User: The target is a bulb-type lectin domain-containing protein from Streptomyces: MTSKPKGKLMRTLMVGAAVLASLTLTTSAHAAAGSDHLNAGEALYPGQSISNETASGLTTLTMQDNGDLVLQASDGRVCWHSNTTTGFYAIYQSDDNFVVYDQGNHPVWASGTQGDGGDTTNVNMYGQVWVGEDEITGGYCVQ
The starting nanobody is: QVQLQESGGGLVQAGGSLRLSCAASGNISSSRTMGWYRQAPGKEREFVAAITSSGSTNYADSVKGRFTISRDNAKNTVYLQMNSLKPEDTAVYYCASLSDQYWGQGTQVTVSS

The predicted pose of the binder on its target:
């Protein structure tokens, strides 16, 4: 299984205008939100996420307000999490490490992938999280 | 290899305003998540504000509505506009590239009553 899906064309066409207009007042596409990846230097702040469509629906990696970085399937099942309580933001660093920091900027979780190569942290269409060329979640986050 | 230089600190009366600047050497701030932190004497460093590469912002609760982070990518510079300053805002303010964990030397802000 390859580590990097190439379907990054972000569908600016947001098809089906009627489809999404009404149900939620999704207030926001955050800078990383609406994307399946973080480029080097990009971060998720509380409430922000990256996601990808899988065969069973949208799989989402979220930096939650409760301090945990959590990968969830479309039905809400938690497939993986950093298991942190004080995390504030998650950032894919220029050294290829993916790190959760607290508000004092102390690391509280890291992927440990610095120097392993690659150019994104992403959720792929199989519901896996890849940090550069390293898959970190150990399974498929689909229903 | 990236250097961050803060400026714009100083002494100001409560209720006043200051704008801090953070000039980055090299071509790094436009694609980076940049932040401002502060440290008062005897206290731990604390988060103030951050701006992502796409321009999304986040603020500490204590400064929301009073402080604004912004960036000028053409000048490779990040700003912190601080309004309605309080004595509690007295601290050394540090600029950081959070994407790289590079930190400036800090600039002193002192708010007198």
């Amino acid at each position: 299984m390859t580590s990097k899906p190439k379907g990054k064309l972000m569908r600016t066409l947001m098809v089906g205008a009627a489809v999404l207009a009404s149900l939620t007042l999704t207030t926001s596409a955050h800078a990383a939100a609406g994307s399946d990846h973080l480029n080097a230097g990009e971060a998720l702040y509380p409430g922000q996420s990256i996601s990808n469509e899988t065969a069973s629906g949208l799989t989402t990696l979220t930096m939650q307000d409760n301090g945990d970085l959590v990968l969830q399937a479309s039905d809400g099942r938690v497939c993986w999490h950093s298991n942190t309580t004080t995390g504030f933001y998650a950032i894919y660093q220029s050294d290829d490490n993916f790190v959760v920091y607290d508000q004092g900027n102390h690391p509280v979780w890291a992927s440990g992938t610095q120097g392993d190569g690659g150019d994104t942290t992403n959720v792929n269409m199989y519901g896996q999280v890849w940090v550069g060329e390293d898959e970190i979640t150990g399974g498929y986050c689909v229903q | 290899q990236v250097q961050l230089q803060e400026s714009g600190g100083g002494l100001v009366q409560a209720g006043g305003s200051l704008r801090l600047s953070c000039a980055a050497s090299g071509n790094i701030s436009s694609s980076r998540t940049m932040g401002w932190y502060r440290q008062a004497p005897g206290k731990e460093r604390e988060f103030v504000a951050a701006i992502t590469s796409s321009g999304s912002t986040n603020y500490a609760d204590s400064v929301k509505g009073r402080f604004t982070i912004s960036r000028d990518n053409a000048k490779n510079t990040v700003y912190l506009q601080m309004n309605s300053l309080k004595p509690e805002d007295t601290a050394v303010y540090y600029c950081a590239s959070l994407s790289d964990q590079y930190w400036g030397q800090g600039t002193q802000v002192t708010v007198s009553s």
How does it sit?

Advisor: Numbering sequentially along each chain, the binder's T33 (CDR1) and S99 (CDR3) hydrogen-bond to the backbone of target G41. T33 also joins CDR2 residues A50, T52 and N58 around target Y45. CDR3 reaches target Y89, S94 and Y101, while the framework meets target F88 and Q103 to N105. Structures and outcomes here all come from computation, not from an assay.

User: Is predicted binding enhanced by S56W?

Advisor: No, diminished. This CDR2 serine hydrogen-bonds to target Q48. Tryptophan instead lies against target H30, A31 and Q48. Binder S53 gains a bond to target E42, but T33 leaves target Y45, so the new surface may not repay what is lost.

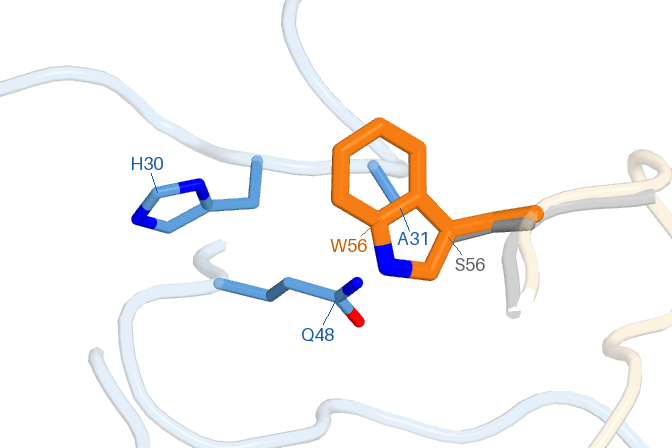
S56W near target H30, A31 and Q48, with the old side chain gray, the new one orange and target residues blue. The close-ups each come from a single predicted structure, whose polar contacts are dashed; some don't hold up in repeat predictions, and the text doesn't count them.

User: Does N58E bring stronger predicted binding than the incumbent, the best design so far?

Advisor: No, it weakens sharply. N58 rests against target Y45, and with glutamate the model cannot place the binder reliably. A negative charge may suit this aromatic patch poorly.

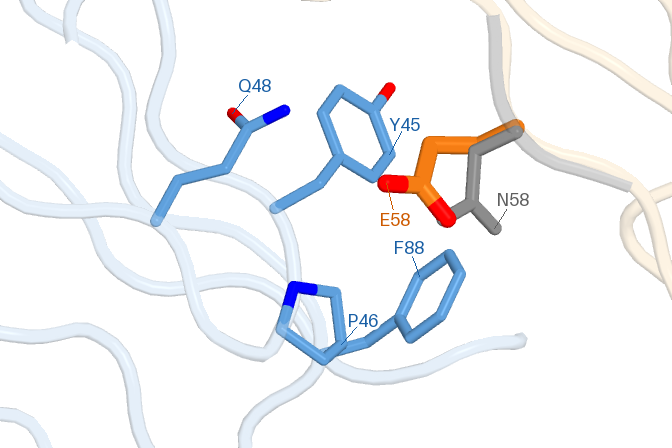
N58E laid onto the earlier pose, near target Y45, P46 and F88.

User: Do T33M, A50D and S54Y together push predicted affinity up or down?

Advisor: Far down, with no dependable pose. T33 and A50 originally touch target Y45, while S54 in CDR2 only grazes target A31. Losing T33's hydroxyl or burying an aspartate could hurt, but this step cannot separate the changes.

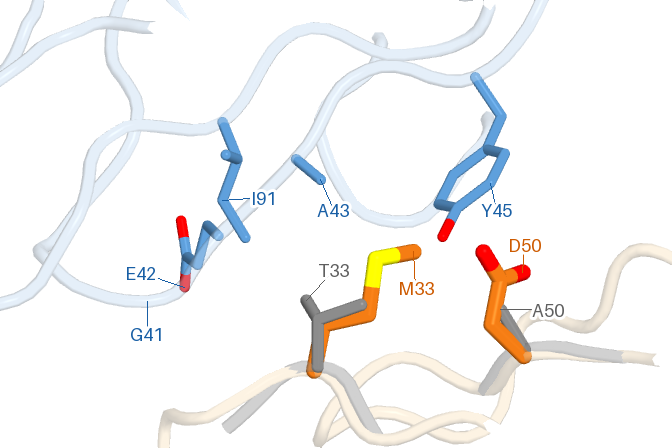
T33M and A50D laid onto the earlier pose, near target G41, Y45 and I91.

User: Is binding expected to improve with S99A?

Advisor: No, it falls steeply. S99 bonds to target G41 and pairs backbones with target S94. Without the hydroxyl, the docking becomes uncertain, suggesting that this design relies on the G41 bond.

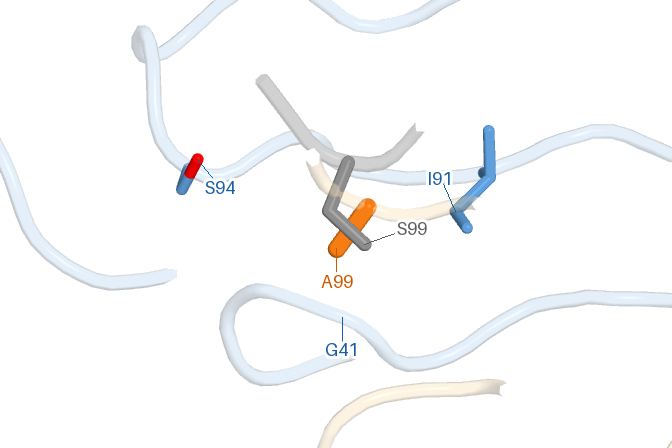
S99A near target G41, I91 and S94.

User: Does T33N give stronger modelled binding?

Advisor: No, much weaker, and the placement is unreliable. Asparagine can still hydrogen-bond, but it lacks threonine's branched shape, which may matter between target G41 and Y45.

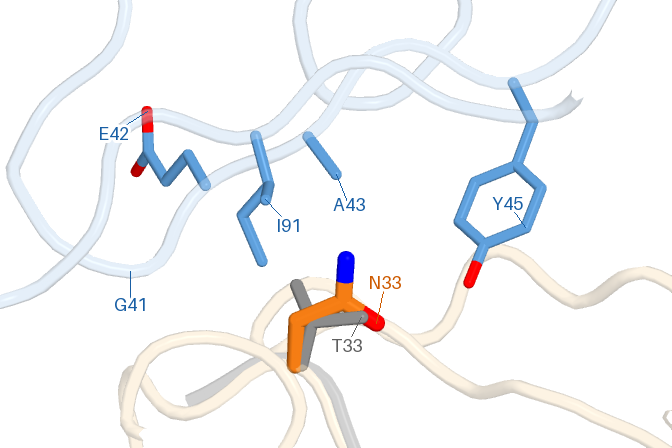
T33N laid onto the earlier pose, near target G41, A43 and Y45.

User: Which way do T33L, T52W and N58W move predicted affinity?

Advisor: Far down. All the original residues touch target Y45, and no convincing pose emerges with larger ones. Crowding is plausible, as is losing T33's bond to target G41, but no single change can be blamed.

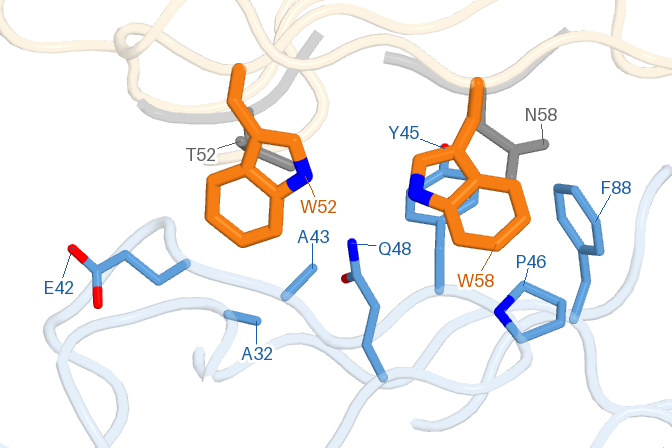
N58W and T52W near target Y45, P46 and F88.

User: Is predicted binding enhanced by R32G, S56W and N58Y together?

Advisor: Yes, enhanced, and this becomes the incumbent. R32 in CDR1 skims target A40, G41 and S94, whereas glycine only brushes G41. W56 trades the serine's bond to target Q48 for contact with A29 and H30. Y58 extends from target Y45 to P46 and F88, ring-shaped partners that suit tyrosine. Binder S99 adds a bond to target S94. Since S56W alone does worse, the gain probably depends on its companions.

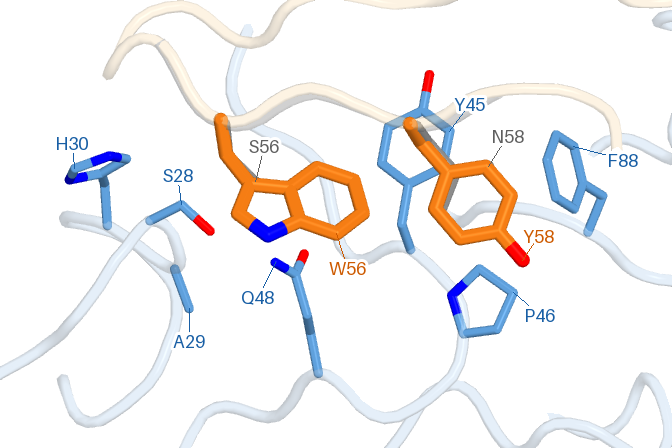
N58Y and S56W near target A29, H30, Y45, P46 and F88.

User: Does adding S31L strengthen predicted binding?

Advisor: Yes, so it is carried forward. Neither residue at this CDR1 position keeps steady contact with the target. Elsewhere, W56 gains target Q48, T52 leaves target Y45, and S99 loses its bond to target G41. The effect may be indirect, through loop shape.

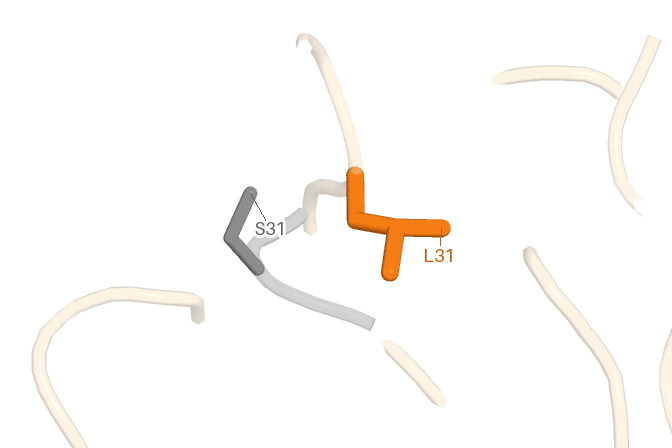
S31L, with the old binder laid onto the new pose and no target residue close enough to draw.

User: Does G32L send computed affinity up or down?

Advisor: Far down. Leucine presses against target G41, which glycine only brushes. Meanwhile, T33 loses its backbone pairing with G41 and L98 leaves target Y89. The added bulk or lost flexibility probably displaces these neighbours.

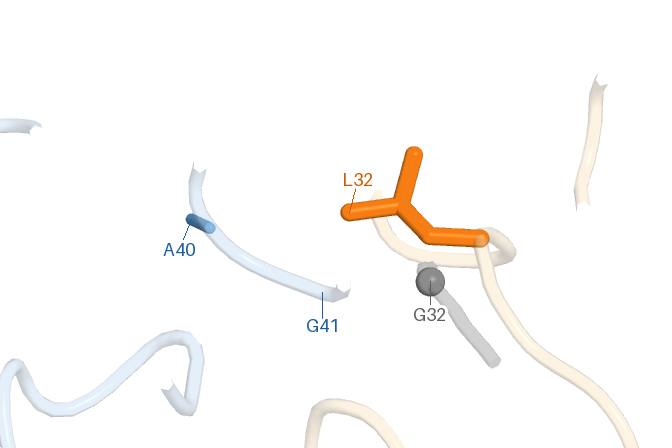
G32L near target A40 and G41.

User: Is predicted binding enhanced by the reversion Y58N?

Advisor: No, greatly diminished. Asparagine keeps target Y45 but gives up P46 and F88, and T33 regaining Y45 does not compensate. This step isolates Y58's value, which likely comes from its ring spanning the patch.

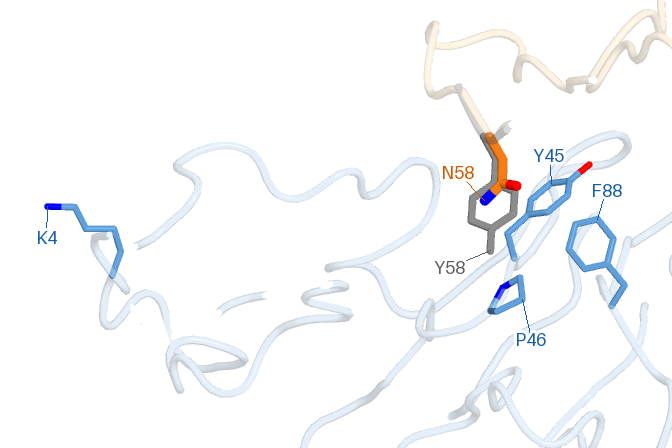
Y58N near target Y45, P46 and F88.

User: Does T52S bring stronger predicted binding than the incumbent?

Advisor: Yes, stronger, and it joins the incumbent. The change removes a methyl group in CDR2, but neither residue touches the target steadily, so contacts do not explain the gain.

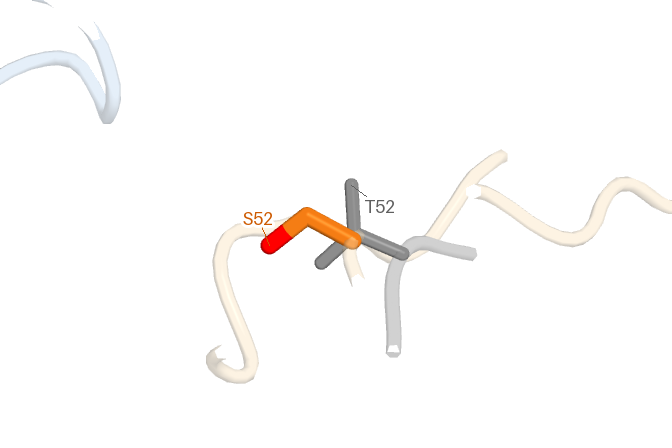
T52S, with no target residue close enough to draw.

User: On this incumbent, does T33N move predicted affinity up or down?

Advisor: Down, though less severely than in the starting design. Asparagine keeps threonine's bonds to target G41 and adds one to Y45, while binder S99 settles against G41. An extra hydrogen bond need not help, perhaps because shape matters more here.

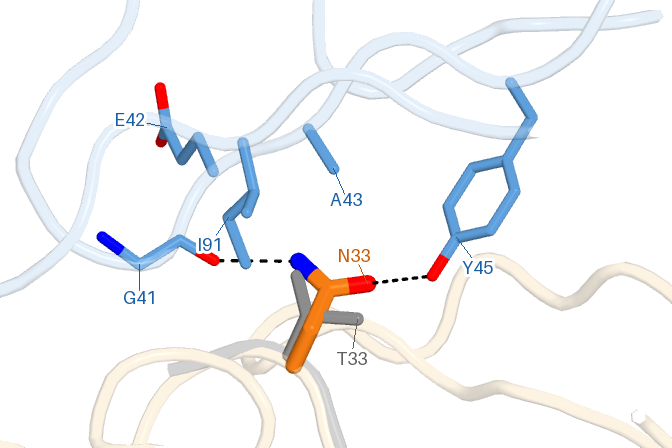
T33N near target G41, A43 and Y45.

User: Is predicted binding enhanced by S99A now?

Advisor: No, essentially unaltered, so serine stays. Alanine loses a bond to target S94 but keeps the backbone pairing. The hydroxyl no longer bonds to target G41 in this incumbent, which may explain why it is now dispensable.

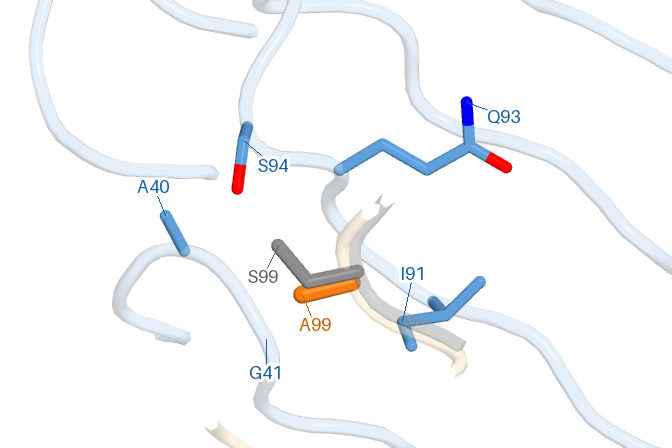
S99A near target G41, Q93 and S94.

User: Does S99V strengthen modelled binding?

Advisor: No, it matches the incumbent, which stands. Valine touches target A40, G41 and S94 and, like alanine, keeps only the backbone pairing among serine's bonds to S94. That pairing seems to matter more than the side chain.

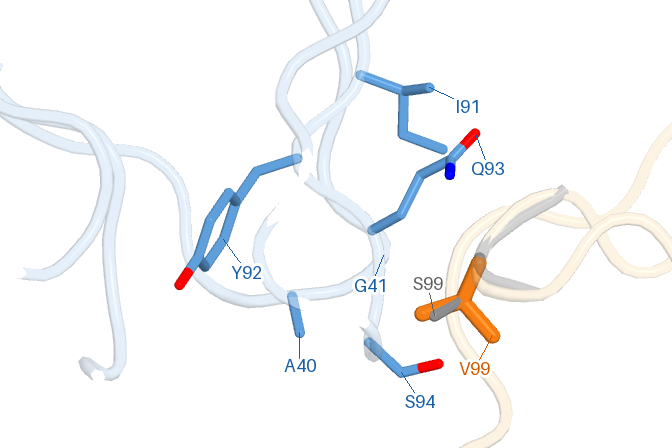
S99V near target A40, G41 and S94.

User: Does T33S push predicted affinity up or down?

Advisor: Far down. Serine retains the bonds to target G41, so the contacts offer no explanation. Threonine's methyl may fill space or steady the local conformation.

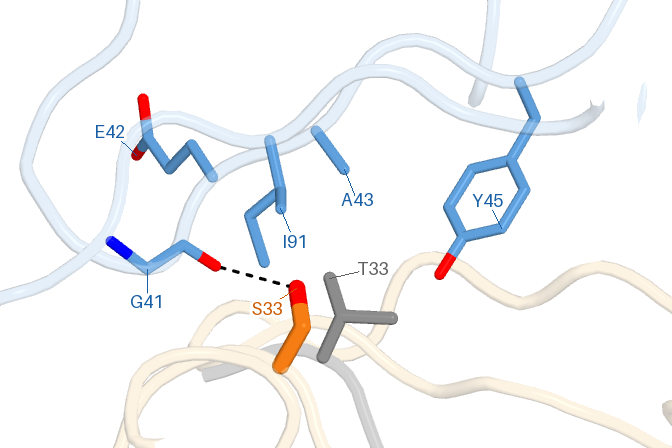
T33S near target G41, Y45 and I91.

User: Is binding expected to improve with L98V?

Advisor: No, it drops sharply. Valine still touches target Y89, but neighbouring S99 loses its bonds to target S94 and rests against G41. The shorter, branched side chain probably shifts CDR3.

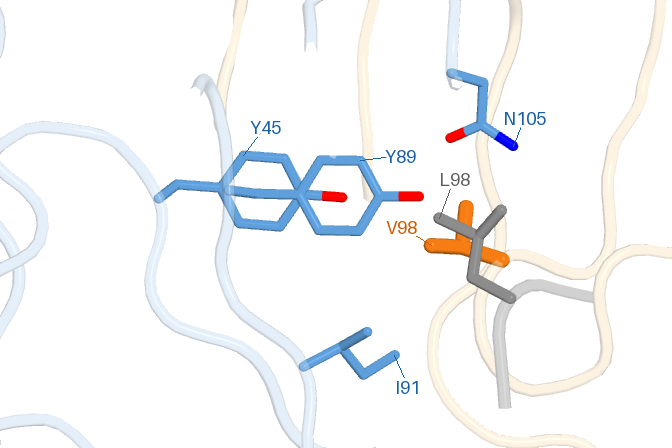
L98V near target Y45, Y89 and I91.

User: Which design is best overall?

Advisor: The one carrying S31L, R32G, T52S, S56W and N58Y, predicted to bind far better than the start, with a confidently modelled interface: QVQLQESGGGLVQAGGSLRLSCAASGNISSLGTMGWYRQAPGKEREFVAAISSSGWTYYADSVKGRFTISRDNAKNTVYLQMNSLKPEDTAVYYCASLSDQYWGQGTQVTVSS

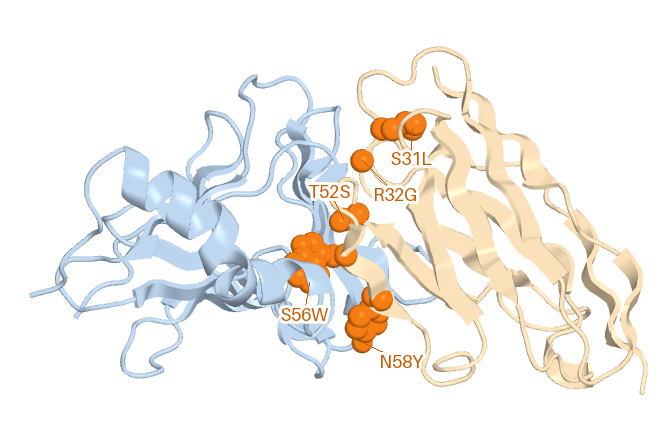
The final complex, with the target pale blue, the binder pale orange and the changed side chains as orange spheres.

User: What does this target want from a binder?

Advisor: The predictions favor tyrosine at binder position 58, covering target Y45, P46 and F88 alongside binder F47 and A50. They favor threonine at 33, bonded to target G41, with glycine rather than leucine before it. They also favor leucine at 98, against target Y89. Position 99 accepts serine, alanine or valine in the improved design, where its backbone pairs with target S94.

Binder Y37, R45, Q101 and W103 hold the region around target Y101, G104 and N105, though no step tests them. W56 finally lies against target L25 and H30, but has no demonstrated benefit alone. L31 and S52 help without steady contact.

The predictions argue against glutamate or asparagine at 58, replacing T33, and added contacts that cost the backbone bonds to target G41 or S94.